# Binding a putative Exiguobacterium enzyme, change by change

The surface this binder covers is a patch of strands and loops on a putative enzyme from Exiguobacterium, where leucines, phenylalanines and a proline lie alongside negatively charged glutamates. A helical minibinder of 79 residues meets it mainly through its second and third helices. Every verdict on binding comes from a prediction, and the structures too are computed rather than measured.

Target sequence: MQVRRYGHIHQLTFYAPVLPINVQLFEHELGLVLIDTALERNATDILSYIAELDKPLLAILLTHAHGDHVGGVDTIKAEHPLAELFISRRDARLLSGDRSLEEEEQNKIRGSLPTIRSTPDAVLEIGERLFGLRVLDAAGHTPGSIAYYDEVNRVLFAGDAFQTQGGAAVAGDVRPLFPLPGLATWNRSVAVESAERLVDLSPLLTFVGHGPPLKGTHRLYLALKRAKRKQARKFIR

Starting binder: MSLEDELSRYLSDDEKYIARFLVKAIREARDPEDRAKYVRSLRYLARRDPAIRRFFRDLRNSPAVRRILDDDEMEEVLA

Modelled complex:
Amino acid sequence: MQVRRYGHIHQLTFYAPVLPINVQLFEHELGLVLIDTALERNATDILSYIAELDKPLLAILLTHAHGDHVGGVDTIKAEHPLAELFISRRDARLLSGDRSLEEEEQNKIRGSLPTIRSTPDAVLEIGERLFGLRVLDAAGHTPGSIAYYDEVNRVLFAGDAFQTQGGAAVAGDVRPLFPLPGLATWNRSVAVESAERLVDLSPLLTFVGHGPPLKGTHRLYLALKRAKRKQARKFIR
Amino acid sequence: MSLEDELSRYLSDDEKYIARFLVKAIREARDPEDRAKYVRSLRYLARRDPAIRRFFRDLRNSPAVRRILDDDEMEEVLA
């Protein structure tokens, strides 16, 4: 596990430099907030790091229901039973094992979707605020993917709406050096719409599920342009 | 309906989940030092959010609140 600090934000990275999986832990005034949980086997290292900080774990905020983001939930909840578990309403169904599409959904849900034993303490709605973060619609990678945004510091926790490993890319825009997040994407067109909303925030710092954080908005904008060009080429063919 | 759920209905979106955590943490704390830390955190939150302060002030004599906070702890939260 690698740890890098960005002020009050701690990025914990597993399997760097080849197959990085990130979680973010940020220091709130009254405790710690964990964003995603990696794989089940990674939970022990996350717990050891939390223990070193000597602050209560207030919450686990999930960006989406894929296995490399929810795998540590049960182990972490067992050690921190008071830490509340949050996910979007739509991805809460995936987390419970319900992989069925909603009436207006046409594309197959992709990627690993493990069933976990823990249940969300609350489901999140778009625009809701918690722990100084705003919940944003980041659908595309999964139907209920969300981002968390610190509006004061302009820090975006984008989950898999973007990747930075193998080059900055919107969900569904496959990078040859790191193709799995792109291949595990539910709906590329919805992902591009979500990426437009996130770029329009002009974040100063963006954390993602896979790869290093991005400073400023420029590389997010370039990733968006690349994805839009590939969409346009697909329709011409 | 639990006390923490009732409290969260009176709060802004930002504060409701923190307040809910603190009520549960105080109720379930077994270590007196941890309990005191959570009571101090609830005082800090009540100083910042008048809705939290009013909730505990108005309900200080209710059985639900008294099961969570004793007289000294209530005085600290409302200090």

All changes are in the binder. Each mutant is made from the best design so far and compared with it.

## Tyr17His, Arg20Ala, Phe21Met and Arg48Lys

Tyr17 lies against target Phe86, Ala122, Leu130 and Phe131 and hydrogen-bonds to target Glu128. Phe21 covers target Pro56, Leu58 and Leu82, while Arg20 and Arg48 form salt bridges with target Glu84 and Glu29, respectively. Would these changes help or hurt the predicted interaction?

Result: Hurt, badly. No reliable bound arrangement emerges. Shrinking both aromatic residues and removing a charge probably costs too much, though their effects cannot be separated.

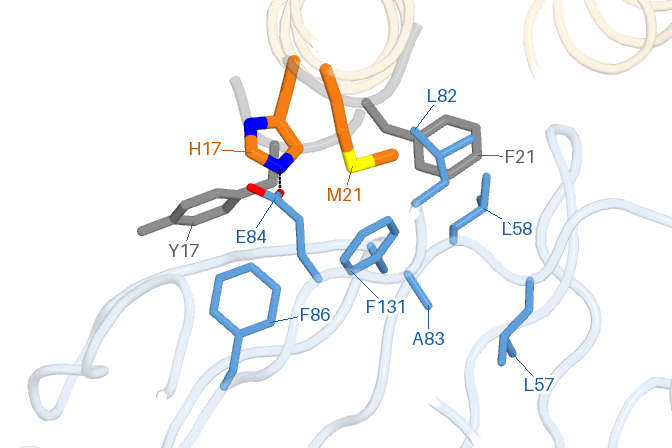
Tyr17His and Phe21Met, with old side chains gray, new ones orange, and target residues including Leu58, Phe86 and Phe131 blue. Only one of the repeated predictions is pictured each time, with dashes for its possible hydrogen bonds; only those that persist from model to model count as bonds in the text.

## Asp13Gln and Ala25Glu

Asp13, in a loop, grazes target Glu128 and Arg129; Ala25, in helix 2, just reaches target Leu82. Is this pair positive, negative or null for predicted affinity?

Result: Strongly negative, most likely. The binder's placement becomes uncertain, perhaps because Glu25 brings a charge beside a nonpolar leucine.

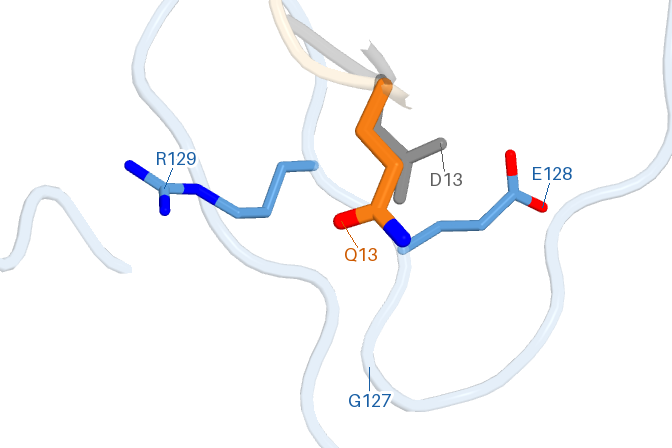
Asp13Gln beside target Glu128 and Arg129.

## Asp13Gly

The same loop aspartate, at the fringe of target Glu128 and Arg129, now loses its side chain. Is this mutant predicted to be a stronger binder than the best design so far?

Result: Yes, stronger, and the change is kept. Gly13 makes no lasting contact, but binder Tyr17, Arg20 and Lys24 gain packing against target Glu128, Glu84 and Leu82, respectively. A more flexible loop, or less negative charge near the target's Glu128, may let helix 2 settle closer.

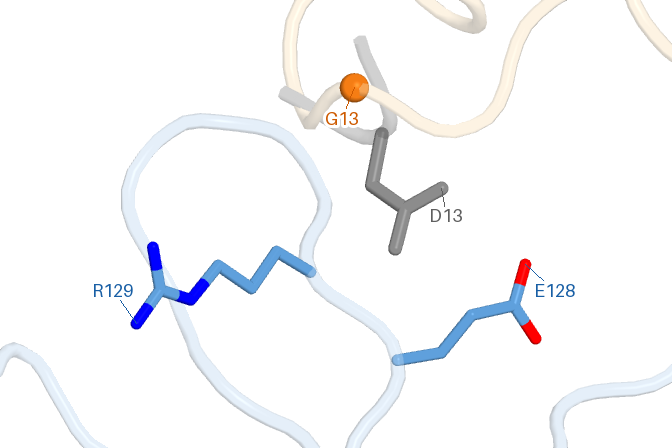
Asp13Gly beside target Glu128 and Arg129.

## Ile18Val and Arg48Lys

Ile18, in helix 2, rests on target His28 and Phe131; Arg48, in helix 3, pairs with target Glu29. Do these changes improve predicted binding?

Result: Yes, and both are carried forward. Val18 retains its partners and adds target Leu30, while Lys48 preserves the salt bridge. The smaller valine may fit more snugly, but either change could be responsible.

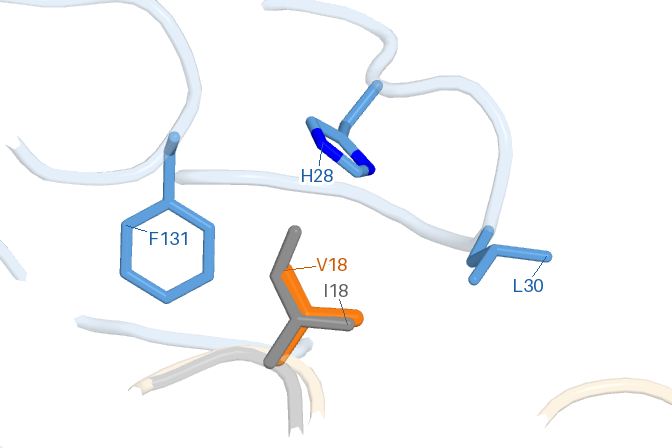
Ile18Val among target His28, Leu30 and Phe131.

## Asp14Asn and Arg20Gln

In helix 2, Asp14 hydrogen-bonds to the backbone of target Phe131 and Gly132, and Arg20 lies along target Glu84 in a salt bridge. Is this mutant expected to bind more tightly or more loosely?

Result: More loosely. Asn14 keeps the backbone bonds, but Gln20 only brushes the glutamate, making the lost charge pair a likely cause.

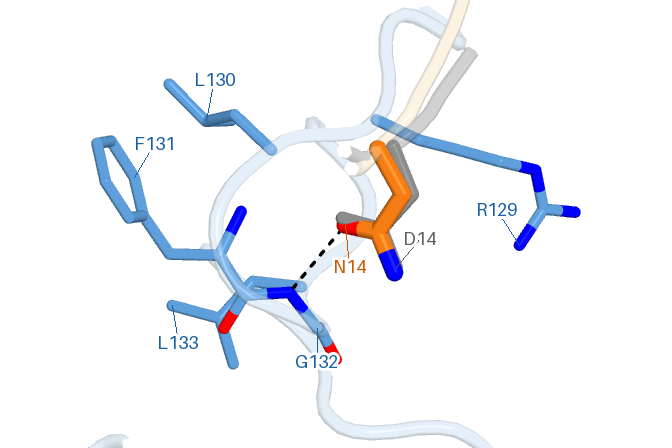
Asp14Asn near target Phe131 and Gly132.

## Asp14Asn, Lys24Gln, Ala25Tyr and Lys48Arg

Asp14 holds the target backbone, Lys24 and Lys48 pair with target Glu84 and Glu29, and Lys24 and Ala25 border target Leu82. Do these changes strengthen or weaken the modelled complex?

Result: They weaken it greatly, leaving no dependable docking. Neutralizing position 24 or crowding position 25 could explain this.

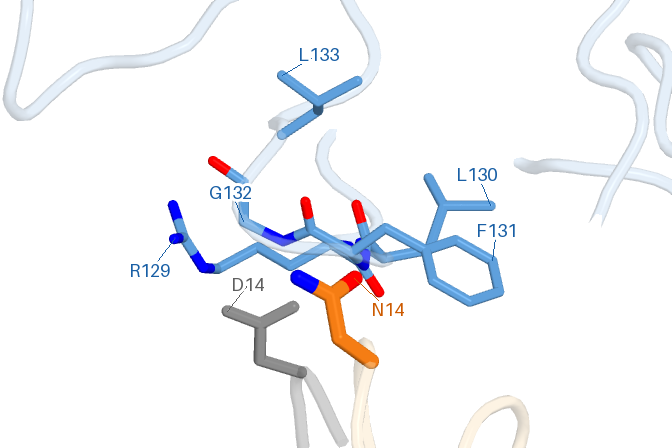
Asp14Asn near target Phe131 and Gly132, with the mutant laid onto the earlier design's pose.

## Val18Phe and Lys24Met

Val18 nestles among target His28, Leu30 and Phe131; Lys24 touches target Leu82 and pairs with target Glu84. Would these changes help or hurt the computed interaction?

Result: Hurt. Phe18 additionally reaches target Leu58, while Met24 leans on the glutamate without a salt bridge. The extra nonpolar contact apparently cannot repay the lost charge, or the ring may be too bulky.

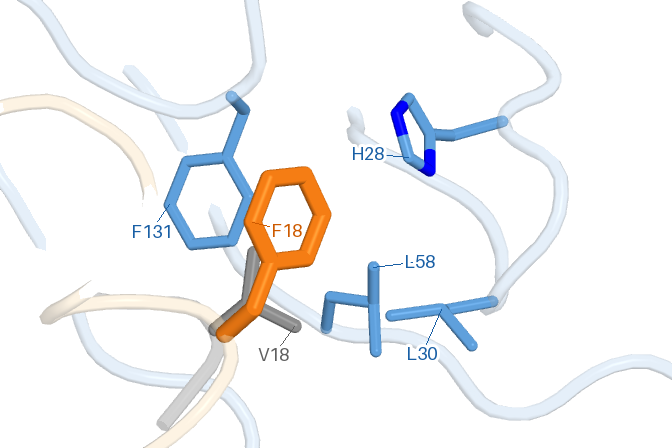
Val18Phe among target His28, Leu30, Leu58 and Phe131.

## Phe21Leu

Phe21, midway along helix 2, spans target Pro56, Leu58 and Leu82. Is leucine here positive, negative or null for predicted affinity?

Result: Very negative, most likely. This change alone leaves the binder without a convincing position. Leucine is also hydrophobic, so the patch seems to need the reach and flat face of a ring.

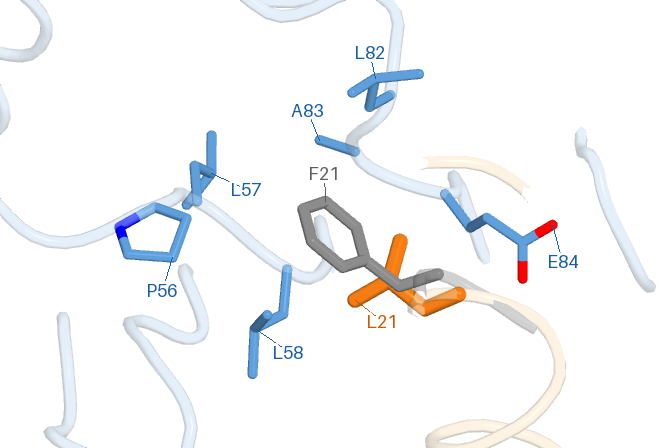
Phe21Leu facing target Pro56, Leu58 and Leu82.

## Lys16Tyr and Arg20Asn

Lys16 and Arg20, a helical turn apart, form salt bridges with target Glu128 and Glu84. Is this mutant a stronger binder in the prediction?

Result: No, much weaker. Tyr16 finds no steady partner, Asn20 offers the target's Glu84 only a hydrogen bond, and binder Lys24 slips off target Leu82. Removing positive charges probably suits this acidic surface poorly.

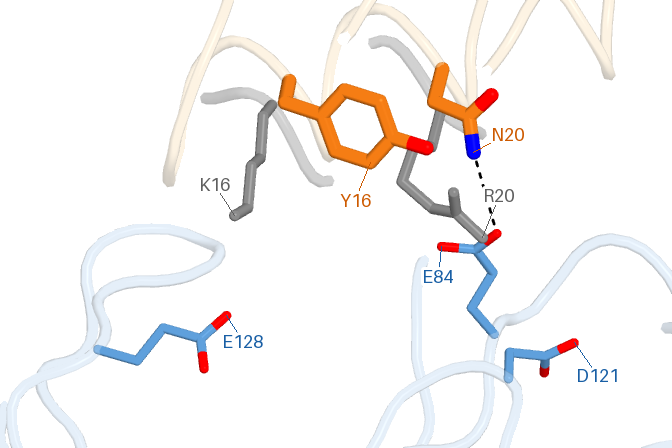
Arg20Asn and Lys16Tyr with target Glu84, Asp121 and Glu128.

## Phe21Asn and Lys24Leu

Phe21 covers the nonpolar patch around target Leu58, and Lys24 bridges to target Glu84. Do these replacements improve predicted binding?

Result: No, they make it far worse, and the binder cannot be placed with confidence. A small polar group is presumably a poor substitute for the ring, and leucine cannot form a salt bridge.

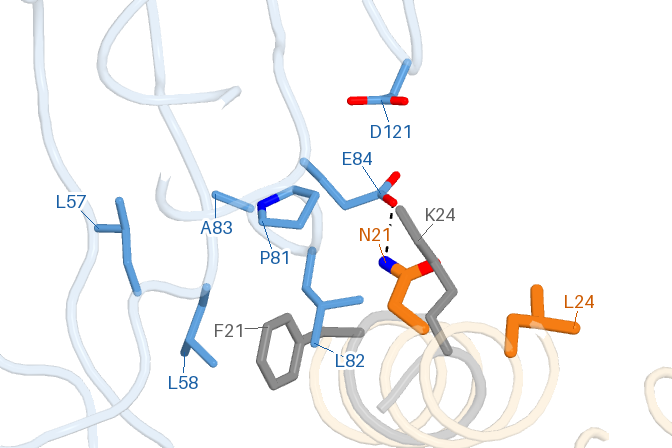
Phe21Asn and Lys24Leu near target Leu58, Leu82 and Glu84.

## Asp14Asn, Glu15His, Arg20Leu and Phe21Tyr

Asp14 bonds to the target backbone, Glu15 skims target His28, Arg20 pairs with target Glu84, and Phe21 occupies its nonpolar patch. Should this mutant be expected to bind more tightly or more loosely?

Result: More loosely. Asn14 still bonds to the backbone and Tyr21 keeps the ring's contacts, but His15 has no stable partner and Leu20 hardly reaches the glutamate. Binder Lys24 and Glu28 also lose their packing against target Leu82. The missing salt bridge is again a suspect.

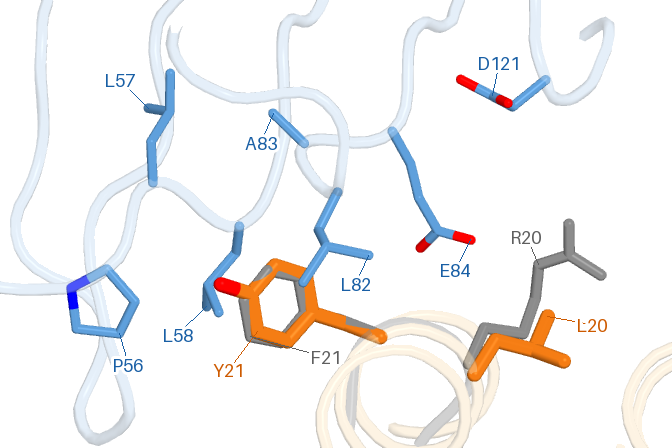
Phe21Tyr and Arg20Leu with target Pro56, Leu58, Leu82 and Glu84.

## Arg20Lys and Ser41Phe

Arg20 pairs with target Glu84, while Ser41, in helix 3, lightly touches target Leu30. Do these changes strengthen or weaken the predicted complex?

Result: They weaken it sharply. Lys20 keeps the salt bridge and Phe41 presses on the leucine, yet binder Phe21 loses target Pro56 and binder Tyr44 loses target Leu30. The new ring may wedge the surfaces apart, although lysine could share the blame.

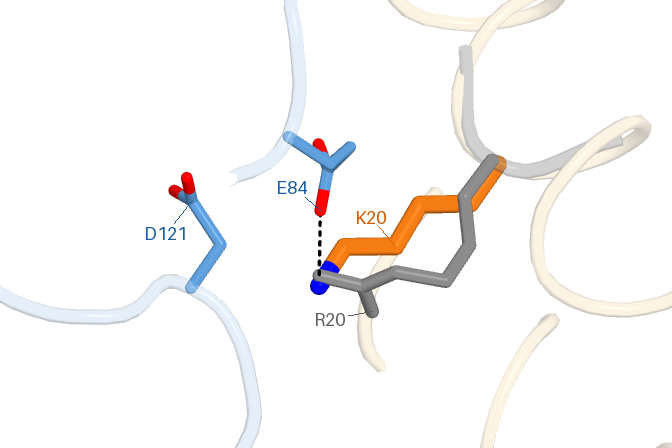
Arg20Lys beside target Glu84 and Asp121.

## Leu59His and Ile68Val

Leu59, in helix 4, and Ile68, in helix 5, have no consistent contact with the target. Would changing them help or hurt the modelled interaction?

Result: Help, and both changes stay. Neither new residue engages the target, so the contacts do not explain the gain.

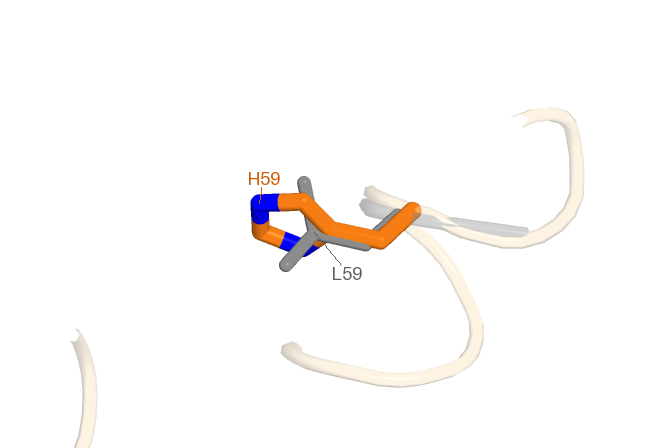
Leu59His, with no target residue close enough to draw.

## Gly13Ser

Gly13 sits in its loop, just within reach of target Arg129. Is serine positive, negative or null for computed affinity?

Result: Null, most likely, so glycine stays. Ser13 has no regular partner. Binder Asp14 loses its bonds to the target backbone, binder Glu15 gains one to target His28, and binder Tyr17 shifts some packing from target Glu128 to target Ala122. These exchanges may cancel out.

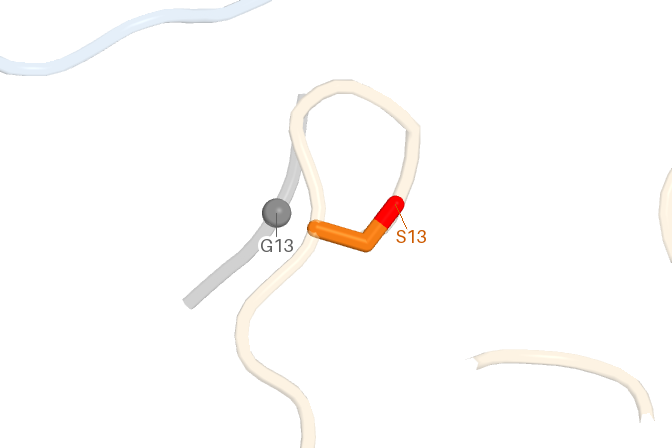
Gly13Ser, with no target residue near enough to show.

## Glu15Val, Lys16Leu, Tyr17Phe and Arg20Lys

Glu15 grazes target His28, Lys16 and Tyr17 make polar contacts with target Glu128, and Arg20 pairs with target Glu84. Is this mutant predicted to bind more strongly than the best design so far?

Result: No, far more weakly, with no trustworthy bound structure. Losing the lysine's charge and the tyrosine's hydroxyl together may leave the target's Glu128 without a partner, but neither change is tested alone.

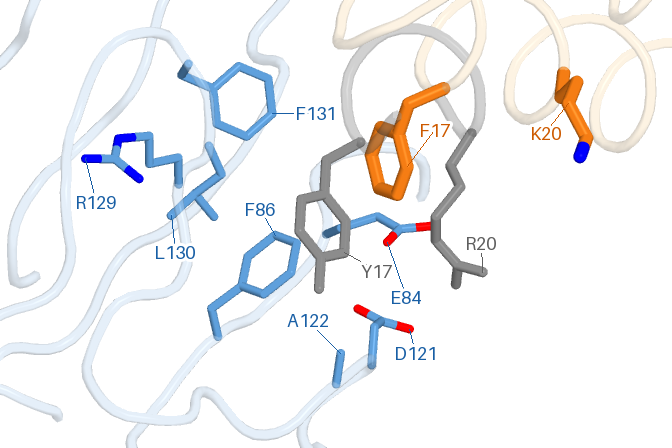
Tyr17Phe and Arg20Lys near target Glu84, Phe86 and Phe131.

## Asp14Thr and Ala25Met

Asp14 rests against target Arg129 and bonds to the backbone of target Phe131 and Gly132; Ala25 skims target Leu82. Do these changes improve modelled binding?

Result: No, they make it worse. Thr14 loses those bonds and Met25 gains nothing. Binder Glu15 takes over a backbone bond, but binder Val18 and Phe21 lose target Leu30 and Pro56, respectively, suggesting that helix 2 shifts unfavorably.

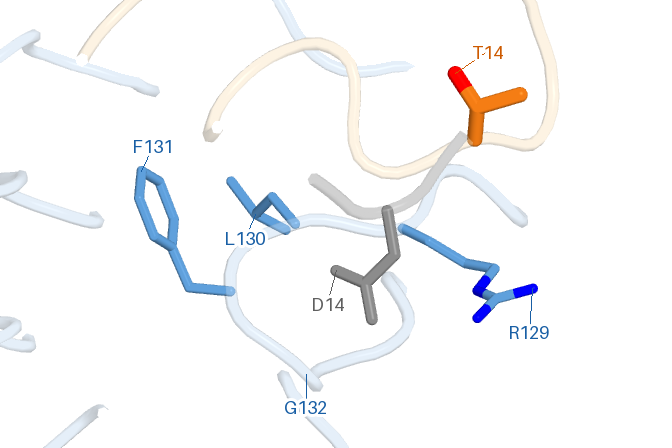
Asp14Thr beside target Arg129, Phe131 and Gly132.

## Glu15Asn, Tyr17Trp, Leu22Tyr and Glu28Met

Along helix 2, Glu15 brushes target His28, Tyr17 lies on target Phe86, Glu128, Leu130 and Phe131, Leu22 just reaches target Leu30, and Glu28 leans on target Leu82. Is tighter or looser binding expected?

Result: Tighter, and all four changes are kept. Trp17 covers target Phe86, Ala122, Leu130 and Phe131 and hydrogen-bonds to the backbone of target Arg129. Tyr22 rests on target Leu30 and bonds to its backbone, and binder Leu45 also reaches that leucine. Met28 stays on target Leu82, Asn15 has no lasting contact, and binder Lys16 loses its salt bridge. Larger rings that both pack and hydrogen-bond plausibly outweigh that loss, though the credit belongs to the group.

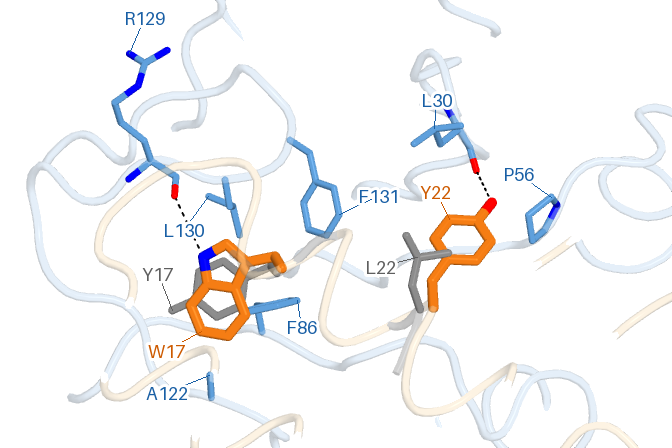
Tyr17Trp and Leu22Tyr with target Leu30, Phe86, Arg129 and Phe131.

## What this target wants from a binder

This last mutant is the best overall, with far better predicted binding than the start. It carries Asp13Gly, Glu15Asn, Tyr17Trp, Ile18Val, Leu22Tyr, Glu28Met, Arg48Lys, Leu59His and Ile68Val.

Final binder: MSLEDELSRYLSGDNKWVARFYVKAIRMARDPEDRAKYVRSLRYLARKDPAIRRFFRDHRNSPAVRRVLDDDEMEEVLA

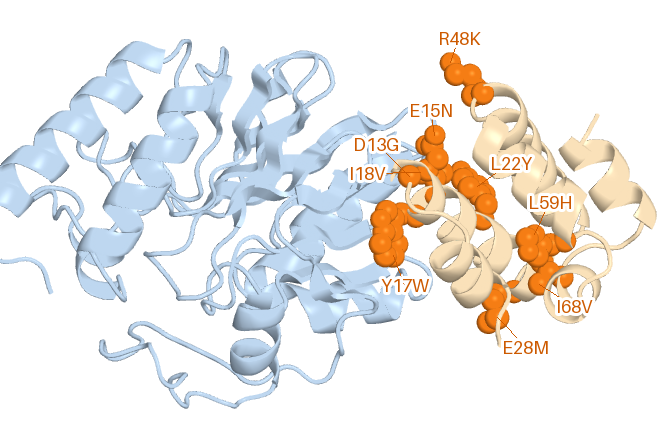
The final complex, with the target pale blue, the binder pale orange, and side chains that differ from the start as orange spheres.

The predictions favor aromatic anchors on helix 2: tryptophan at 17 against target Phe86 and Phe131, and phenylalanine at 21 across target Pro56, Leu58 and Leu82. A compact valine at 18, tyrosines at 22 and 44, and leucine at 45 gather around target Leu30.

Around that core, they favor arginine at 20 and lysine at 24 facing target Glu84, lysine at 48 facing target Glu29, and aspartate at 14 bonding to the target backbone. Position 13 does well with a small, uncharged glycine or serine.

The clearest thing to avoid is losing the ring at 21. Mutants that neutralize 20 or 24, or enlarge Ala25 or Ser41, are also predicted to bind less well, although each carries other changes too.